Side-chain changes in a nanobody directed at a Rossellomorea sigma-70 region 2 protein

The starting design was a nanobody that lay against the helices of its target, an RNA polymerase sigma-70 region 2 domain-containing protein from Rossellomorea, using all three CDR loops and part of its framework. Each effect reported here, like each structure, came from computational prediction rather than measurement.

Target sequence: MIFADMESIMRKIYKYCLSLTKSACQAEDLVQETMLKAYNVKSCEPGRILTISFLYTTAKNLFIDEKRRRVTGSVLKCKLLISQRKG

Starting nanobody: QVQLQESGGGLVQPGGSLRLSCAASGRTKNISLYSWFRQAPGKEREFVAVAFGSRRIKFYADSVQGRFTVSRDDAKNTVYLQMNSLKPEDTAVYYCAIDEADPDDDDYRYWGQGTQVTVSS

Modelled complex:
Amino acid sequence: MIFADMESIMRKIYKYCLSLTKSACQAEDLVQETMLKAYNVKSCEPGRILTISFLYTTAKNLFIDEKRRRVTGSVLKCKLLISQRKG
Amino acid sequence: QVQLQESGGGLVQPGGSLRLSCAASGRTKNISLYSWFRQAPGKEREFVAVAFGSRRIKFYADSVQGRFTVSRDDAKNTVYLQMNSLKPEDTAVYYCAIDEADPDDDDYRYWGQGTQVTVSS
């Protein structure tokens, strides 16, 4: 099990992303990108245990990278993407 | 002040379906998360599903992935859990929770009272 307490992890990472972005919509986008990256890492290294510290670092790095590449991309994702994840 | 009332639980056969509802009394404006938990007899409460306030991003426990769907109806101020392909191991009291968050303030979490789901032949 990569995330022993998924809900607690989601609350913590959301609050952290909210502190970085100062925007609920951007915070949710950052959480989504963070979790996608974490699952890709797990896919490449199935035995790896992903910690909350890893997720915080991943989110911060993605946030910094987005700031450097800030031309229009992630701002438009919030405005353009209306979708529901299938369970 | 928000109070949550779950409903829709009951007895169902394996392979059956139930839809749980969680109605909020009072107005929640800054919902950051809504989630479902369950607690089986003699076990600790466990996570089932979580969705963010925008309803775009959802996560599920591995044990229910592909079978359960969380959703919300803003007009009715109600959160739902659609449970399909139910198994005896899904037997538990199900609780909903709603979080309100502000970037500058503490989070608040509201809990429902729970609704019993029993999956048995």
């Amino acid at each position: 099990m990569i995330f022993a307490d998924m809900e607690s992890i989601m609350r913590k990472i959301y609050k952290y992303c909210l502190s970085l972005t100062k925007s609920a919509c951007q915070a949710e986008d950052l959480v989504q990108e963070t979790m996608l990256k974490a699952y890709n890492v797990k896919s490449c290294e199935p035995g790896r245990i992903l910690t909350i510290s890893f997720l915080y670092t991943t989110a911060k790095n993605l946030f910094i990278d987005e700031k450097r590449r800030r031309v229009t991309g992630s701002v438009l994702k919030c405005k353009l993407l209306i979708s529901q994840r299938k369970g | 002040q928000v109070q949550l009332q779950e409903s829709g639980g009951g007895l169902v056969q394996p392979g059956g379906s139930l839809r749980l509802s969680c109605a909020a009394s009072g107005r929640t404006k800054n919902i950051s998360l809504y989630s479902w938990f369950r607690q089986a007899p003699g076990k600790e409460r466990e996570f089932v599903a979580v969705a963010f306030g925008s309803r775009r991003i959802k996560f599920y426990a591995d044990s229910v992935q592909g079978r359960f769907t969380v959703s919300r109806d803003d007009a009715k101020n109600t959160v739902y859990l659609q449970m399909n392909s139910l198994k005896p191991e899904d037997t538990a009291v199900y609780y909903c929770a709603i979080d309100e968050a502000d970037p500058d303030d503490d989070d608040y979490r509201y809990w429902g009272q729970g609704t019993q789901v029993t999956v048995s032949s």

Residues are numbered sequentially along each chain, without an antibody scheme. CDR2 hydrogen-bonded to target E28 and set F52, I57 and F59 against the surrounding surface. CDR3 held target K15 through D102, D105 and D107, while CDR1 rested on target R11 and Y14. Framework residues F37 and F47 covered target E7.

The first candidate combined S32H, L33G, R56S and R109D and was a poorer predicted binder than the start. Binder S32 and L33 had touched target Y14 and R11, while R56 and R109 had formed salt bridges with target D29 and E7. The candidate could not be placed reliably, but losing both charge pairs and bringing an acid toward E7 may have hurt.

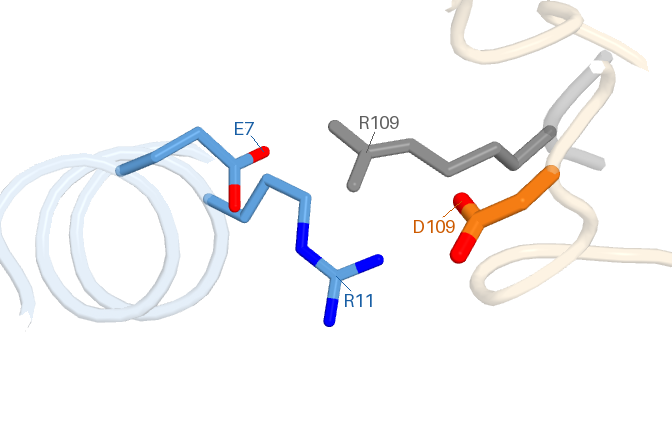
R109D is overlaid on the earlier pose near target E7 and R11, with the old side chain gray, the new one orange and target residues blue. Here and below, any dashes link polar atoms that lie close in one sampled model; the discussion ignores those that don't recur across predictions.

With S35A and F52N, predicted binding stayed about the same, and the starting design was retained. Binder position 35 only grazed target E7 in either form. F52 had lain against target M10, Y14, E28 and V31, whereas asparagine hydrogen-bonded to E28. Binder L33 and I57 now reached M10, and I57 also V31, perhaps compensating for the missing ring.

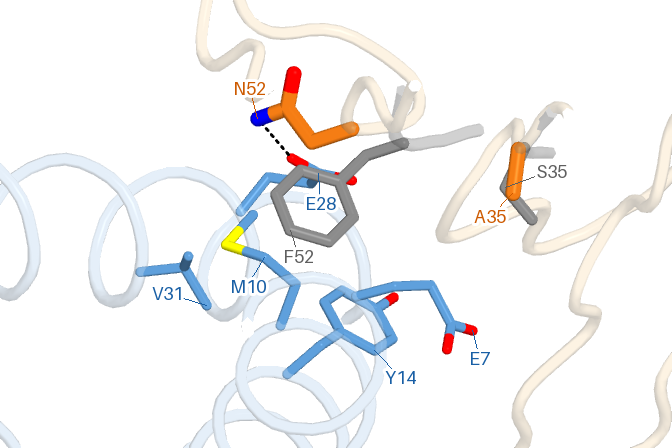
F52N and S35A are shown with target E7, M10, Y14, E28 and V31.

A101I and D105G gave a far better predicted binder. Binder A101 had made no lasting contact, but isoleucine nestled against target R11, Y14 and K15, whose aromatic ring and long aliphatic stems offer a nonpolar surface. Glycine at 105 kept the backbone hydrogen bond to K15, and binder P103 gained contact with target S19. Filling that surface was a plausible cause, although glycine may also have relaxed the acidic loop, and neither change was tested alone. Both were carried forward in the best design so far.

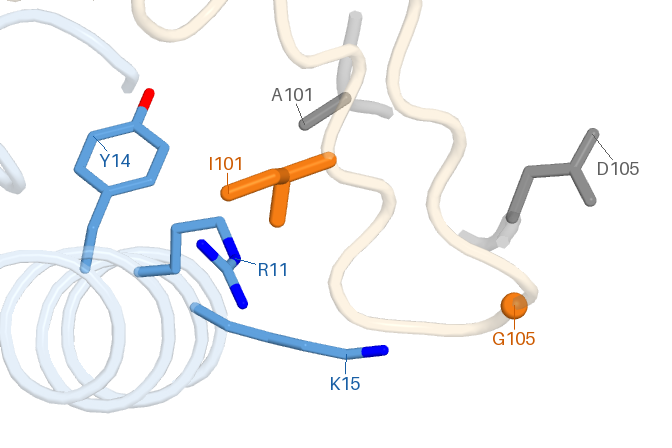
A101I and D105G are shown with target R11, Y14 and K15.

Adding S35D, F52L, G53K and R109S to that design produced a far poorer predicted binder, with no dependable pose. Binder F52 had covered target Y14, E28 and V31, and the G53 backbone had bonded to E28. Lysine may have crowded that close approach, while serine at 109 gave up the salt bridge to target E7 and aspartate at 35 added a like charge nearby.

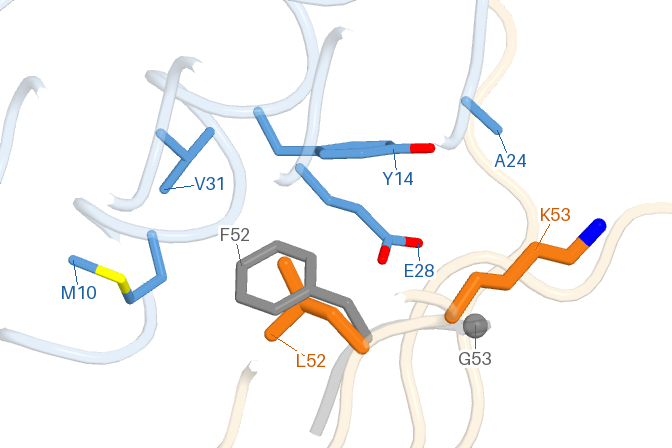
F52L and G53K are overlaid on the earlier pose beside target M10, Y14, A24, E28 and V31.

The candidate carrying R56G and D107E was a poorer predicted binder than the best design so far. Binder position 56 had no stable contact before or after. Glutamate at 107 preserved the salt bridge to target K15 but no longer lay snugly against it, suggesting that length mattered as well as charge. Hydrogen bonds from binder G53 to target E28 and binder D62 to target M1 also disappeared.

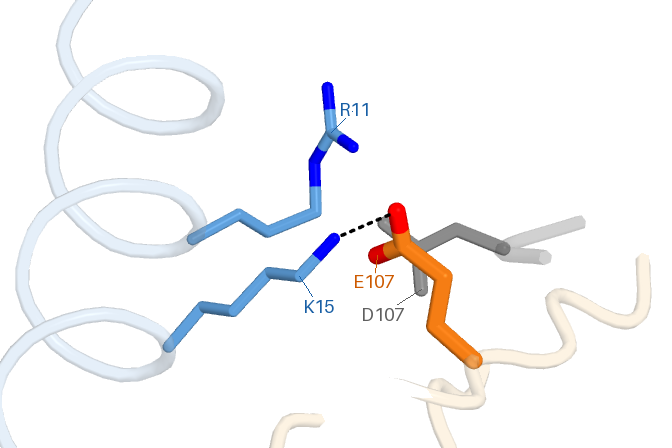
D107E is shown with target R11 and K15.

G53D with I101F made a poorer predicted binder. Aspartate merely brushed target E28, where glycine had made a backbone hydrogen bond, and the two acids may have repelled each other. Phenylalanine kept contact with target R11 and Y14 but lost K15, possibly because a flat ring fitted less well than a branched chain.

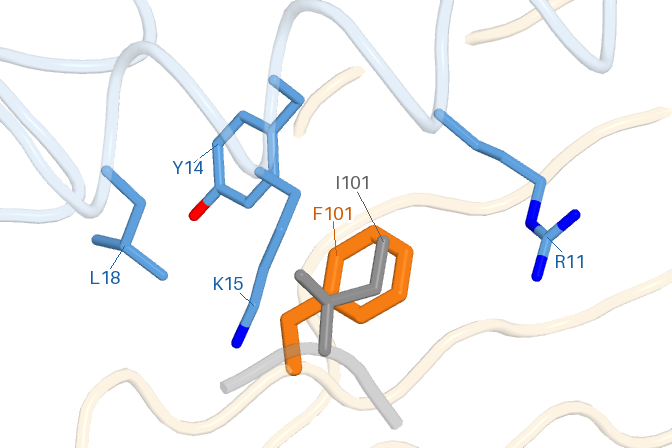
I101F is shown with target R11, Y14, K15 and L18.

Changing CDR3 through I101V, D102S, P103L and D107L yielded a far poorer predicted binder. The pose shifted, leaving valine against target Y14 and L18, and binder L107 against target R11, Y14 and K15. Binder positions 102 and 103 disengaged, and K15 lost its salt bridge and both backbone hydrogen bonds. Nonpolar contact apparently could not replace that polar network.

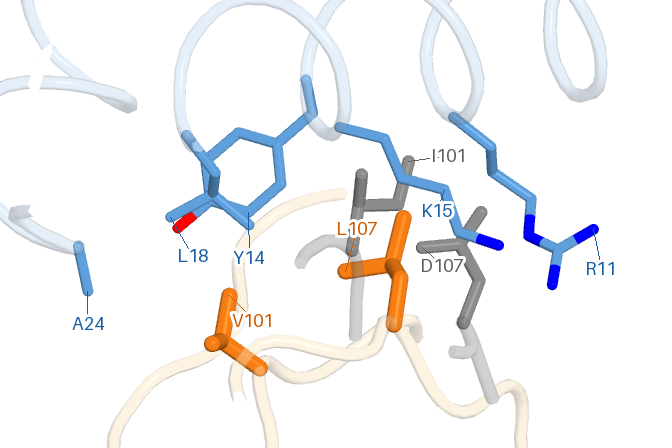
I101V and D107L are shown with target R11, Y14, K15, L18 and A24, with the old binder laid onto the new pose.

F52H, S54Y, D104E and R109Q together gave a far poorer predicted binder, whose placement was uncertain. Binder F52 and S54 had both engaged target E28, whereas D104 had only skimmed target K22. A bulky tyrosine may not have fitted where serine had hydrogen-bonded, and neutral glutamine could not reproduce the salt bridge from binder R109 to target E7.

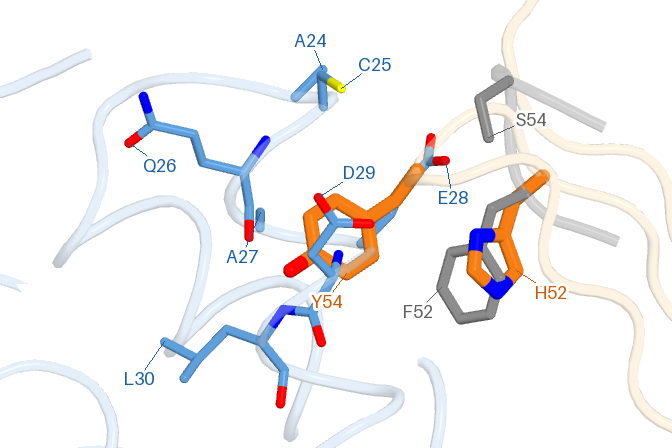
S54Y and F52H are overlaid on the earlier pose beside target residues A24 through L30.

The pair L33I and D99T led to a poorer predicted binder. Binder residue 33 moved from target Y14 to M10 and R11. Threonine replaced a like-charge encounter with target E7 by a hydrogen bond, which looked favorable locally. However, binder F37 and F47 lost E7, and S32 lost Y14, which may have outweighed the new bond.

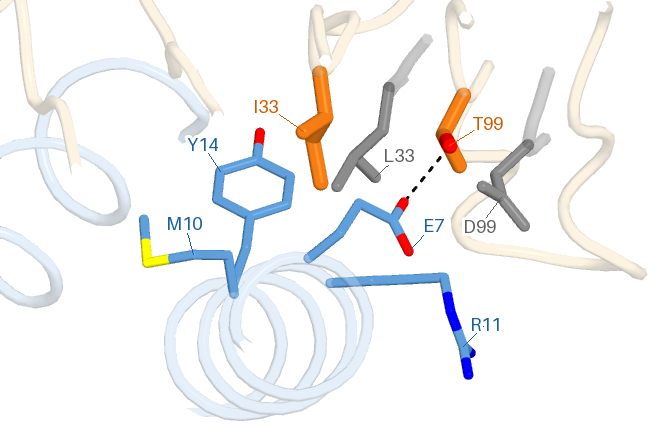
L33I and D99T are shown with target E7, M10, R11 and Y14.

A candidate with G53R, I57K, I101Y and P103H was a far poorer predicted binder. Its contacts could not be assigned with confidence, but every change enlarged an interface residue. Binder G53 and I57 had met target E28, I101 had lain on target R11, Y14 and K15, and P103 on target L18 and S19. Crowding in both loops was a reasonable explanation.

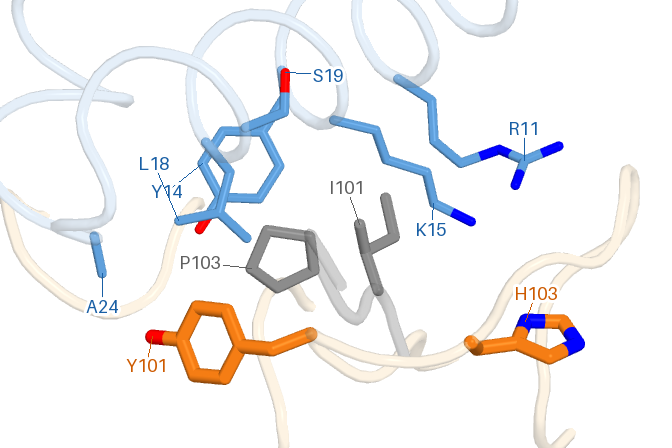
I101Y and P103H are shown with target R11, Y14, K15, L18, S19 and A24.

T28I, L33I, R56G and I57T resulted in a poorer predicted binder. Binder position 28 stayed off the interface, I33 touched target R11 as well as Y14, and G56 grazed target E28. Where I57 had rested on target E28 and Q32, the smaller threonine scarcely reached V31 and Q32. Binder F52, G53 and S54 each lost an interaction with E28, suggesting that CDR2 had loosened.

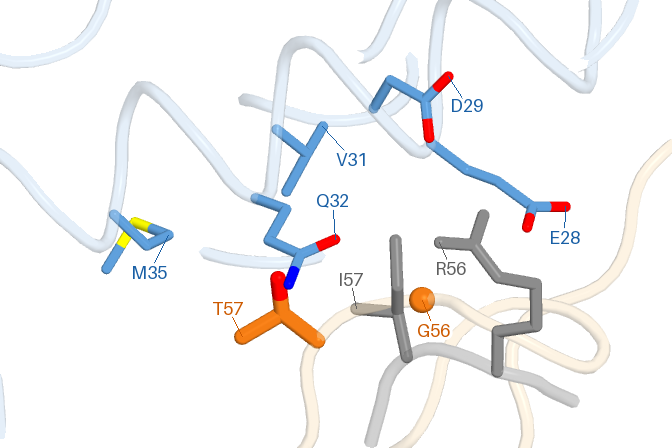
I57T and R56G are shown with target E28, D29, V31, Q32 and M35.

Introducing L33R and I101M made the design a far poorer predicted binder, without a trustworthy pose. Both original side chains had leaned on target Y14. Arginine may have been repelled by nearby target R11, and flexible methionine may have filled the space less firmly than isoleucine.

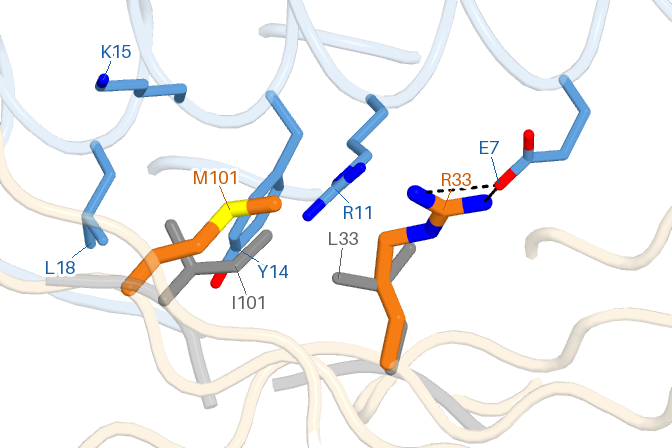
I101M and L33R are shown with target E7, R11, Y14, K15 and L18.

The set I101L, D102G, P103I and D107N gave a far poorer predicted binder. Its position was unresolved, so only the old contacts offered clues. Binder I101, D102 and D107 had all converged on target K15, with P103 on target L18 and S19. Asparagine removed the charge paired with K15, while gaining glycine and losing proline probably made the loop more mobile.

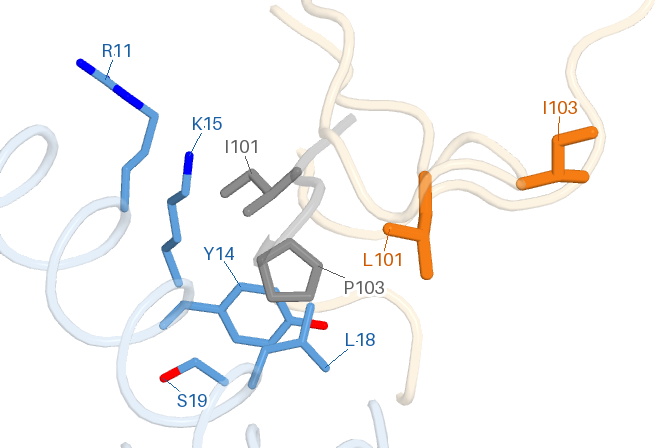
I101L and P103I are overlaid on the earlier pose beside target R11, Y14, K15, L18 and S19.

With L33Y, I57L, F59L and D107W, the nanobody became a far poorer predicted binder and had no reliable placement. Tryptophan could not keep the salt bridge to target K15, and leucine at 59 removed the ring covering target M10 and M35. The other changes reshaped side chains that had touched target Y14, E28 and Q32, so any of the four could have contributed.

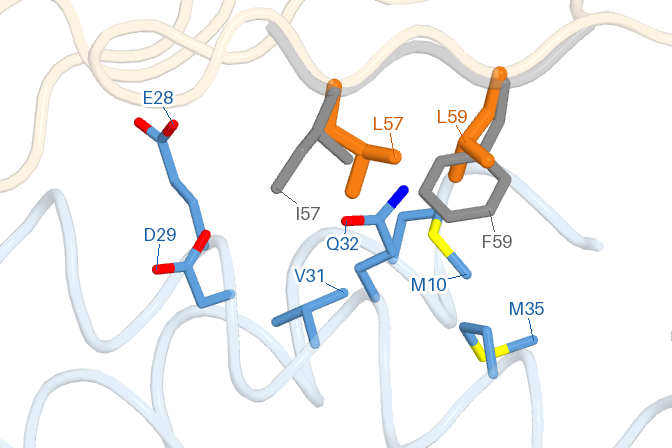
I57L and F59L are overlaid on the earlier pose beside target M10, E28, D29, V31, Q32 and M35.

K29D, D99T, D104Y and Y108S left an about equally good predicted binder and were not adopted. Binder positions 29 and 108 had no persistent contacts in either form, and 104 remained at the fringe of target K22. Threonine at 99 still lay against target R11 while removing the like charge near target E7. These positions appeared tolerant, which suggested that D99T alone did not explain its earlier result with L33I.

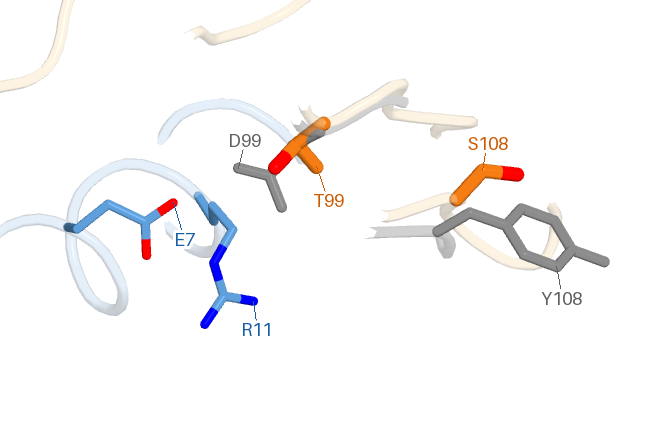
D99T and Y108S are shown with target E7 and R11, with the old binder laid onto the new pose.

Combining K29N, I31R, R56G and K58T gave a better predicted binder, and all four changes were kept. None of the old residues had steadily touched the target. Now R31 lay against target L18 and the G56 backbone hydrogen-bonded to target E28, while N29 and T58 remained unengaged. Binder S54 lost one hydrogen bond to E28 but met target A24, and I57 and F59 reached target V31. CDR2 seemed to have settled differently, but R56G had also appeared in two poorer candidates, so no single change could take the credit.

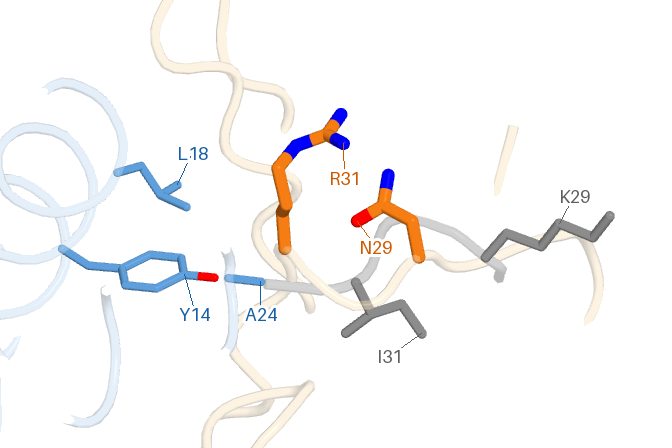
I31R and K29N are shown with target Y14, L18 and A24, with the old binder laid onto the new pose.

The best design overall therefore carried K29N, I31R, R56G, K58T, A101I and D105G. It was a far better predicted binder than the start, although its interface was modelled with only moderate confidence.

Final nanobody: QVQLQESGGGLVQPGGSLRLSCAASGRTNNRSLYSWFRQAPGKEREFVAVAFGSRGITFYADSVQGRFTVSRDDAKNTVYLQMNSLKPEDTAVYYCAIDEIDPDGDDYRYWGQGTQVTVSS

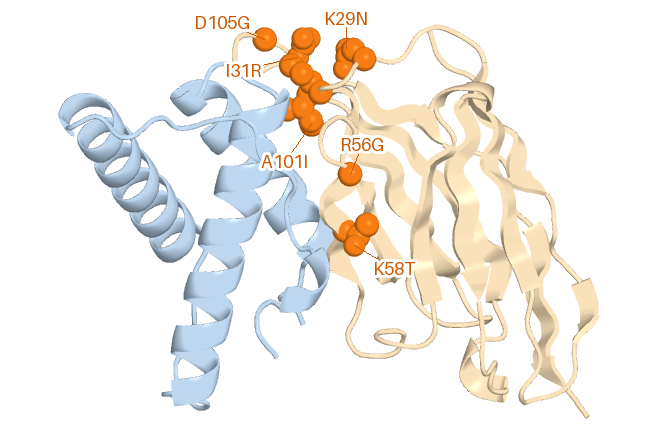
The final complex is shown with the target pale blue, the binder pale orange and side chains that differ from the start as orange spheres.

Against this target, the predictions favored a CDR3 that combined nonpolar contact with a polar hold on target K15. That meant isoleucine at 101 against target Y14, K15 and L18, proline at 103, aspartate at 107, and backbone hydrogen bonds from D102 and G105. In CDR2, they favored small residues at 53, 54 and 56 presenting backbone to target E28, flanked by hydrophobic I57 and F59. Binder R55, never varied, paired with target D29 and reached the target loop from C78 to L80 in the final model. Binder L33 covered target R11 and Y14, while F37, F47 and R109 engaged target E7.

The predictions disfavored candidates that put bulky or charged residues at binder position 53, replaced L33, I57, I101, P103 or D107, or removed the positive charge at 109. Because changes always came in groups, these preferences remained inferences from recurring patterns.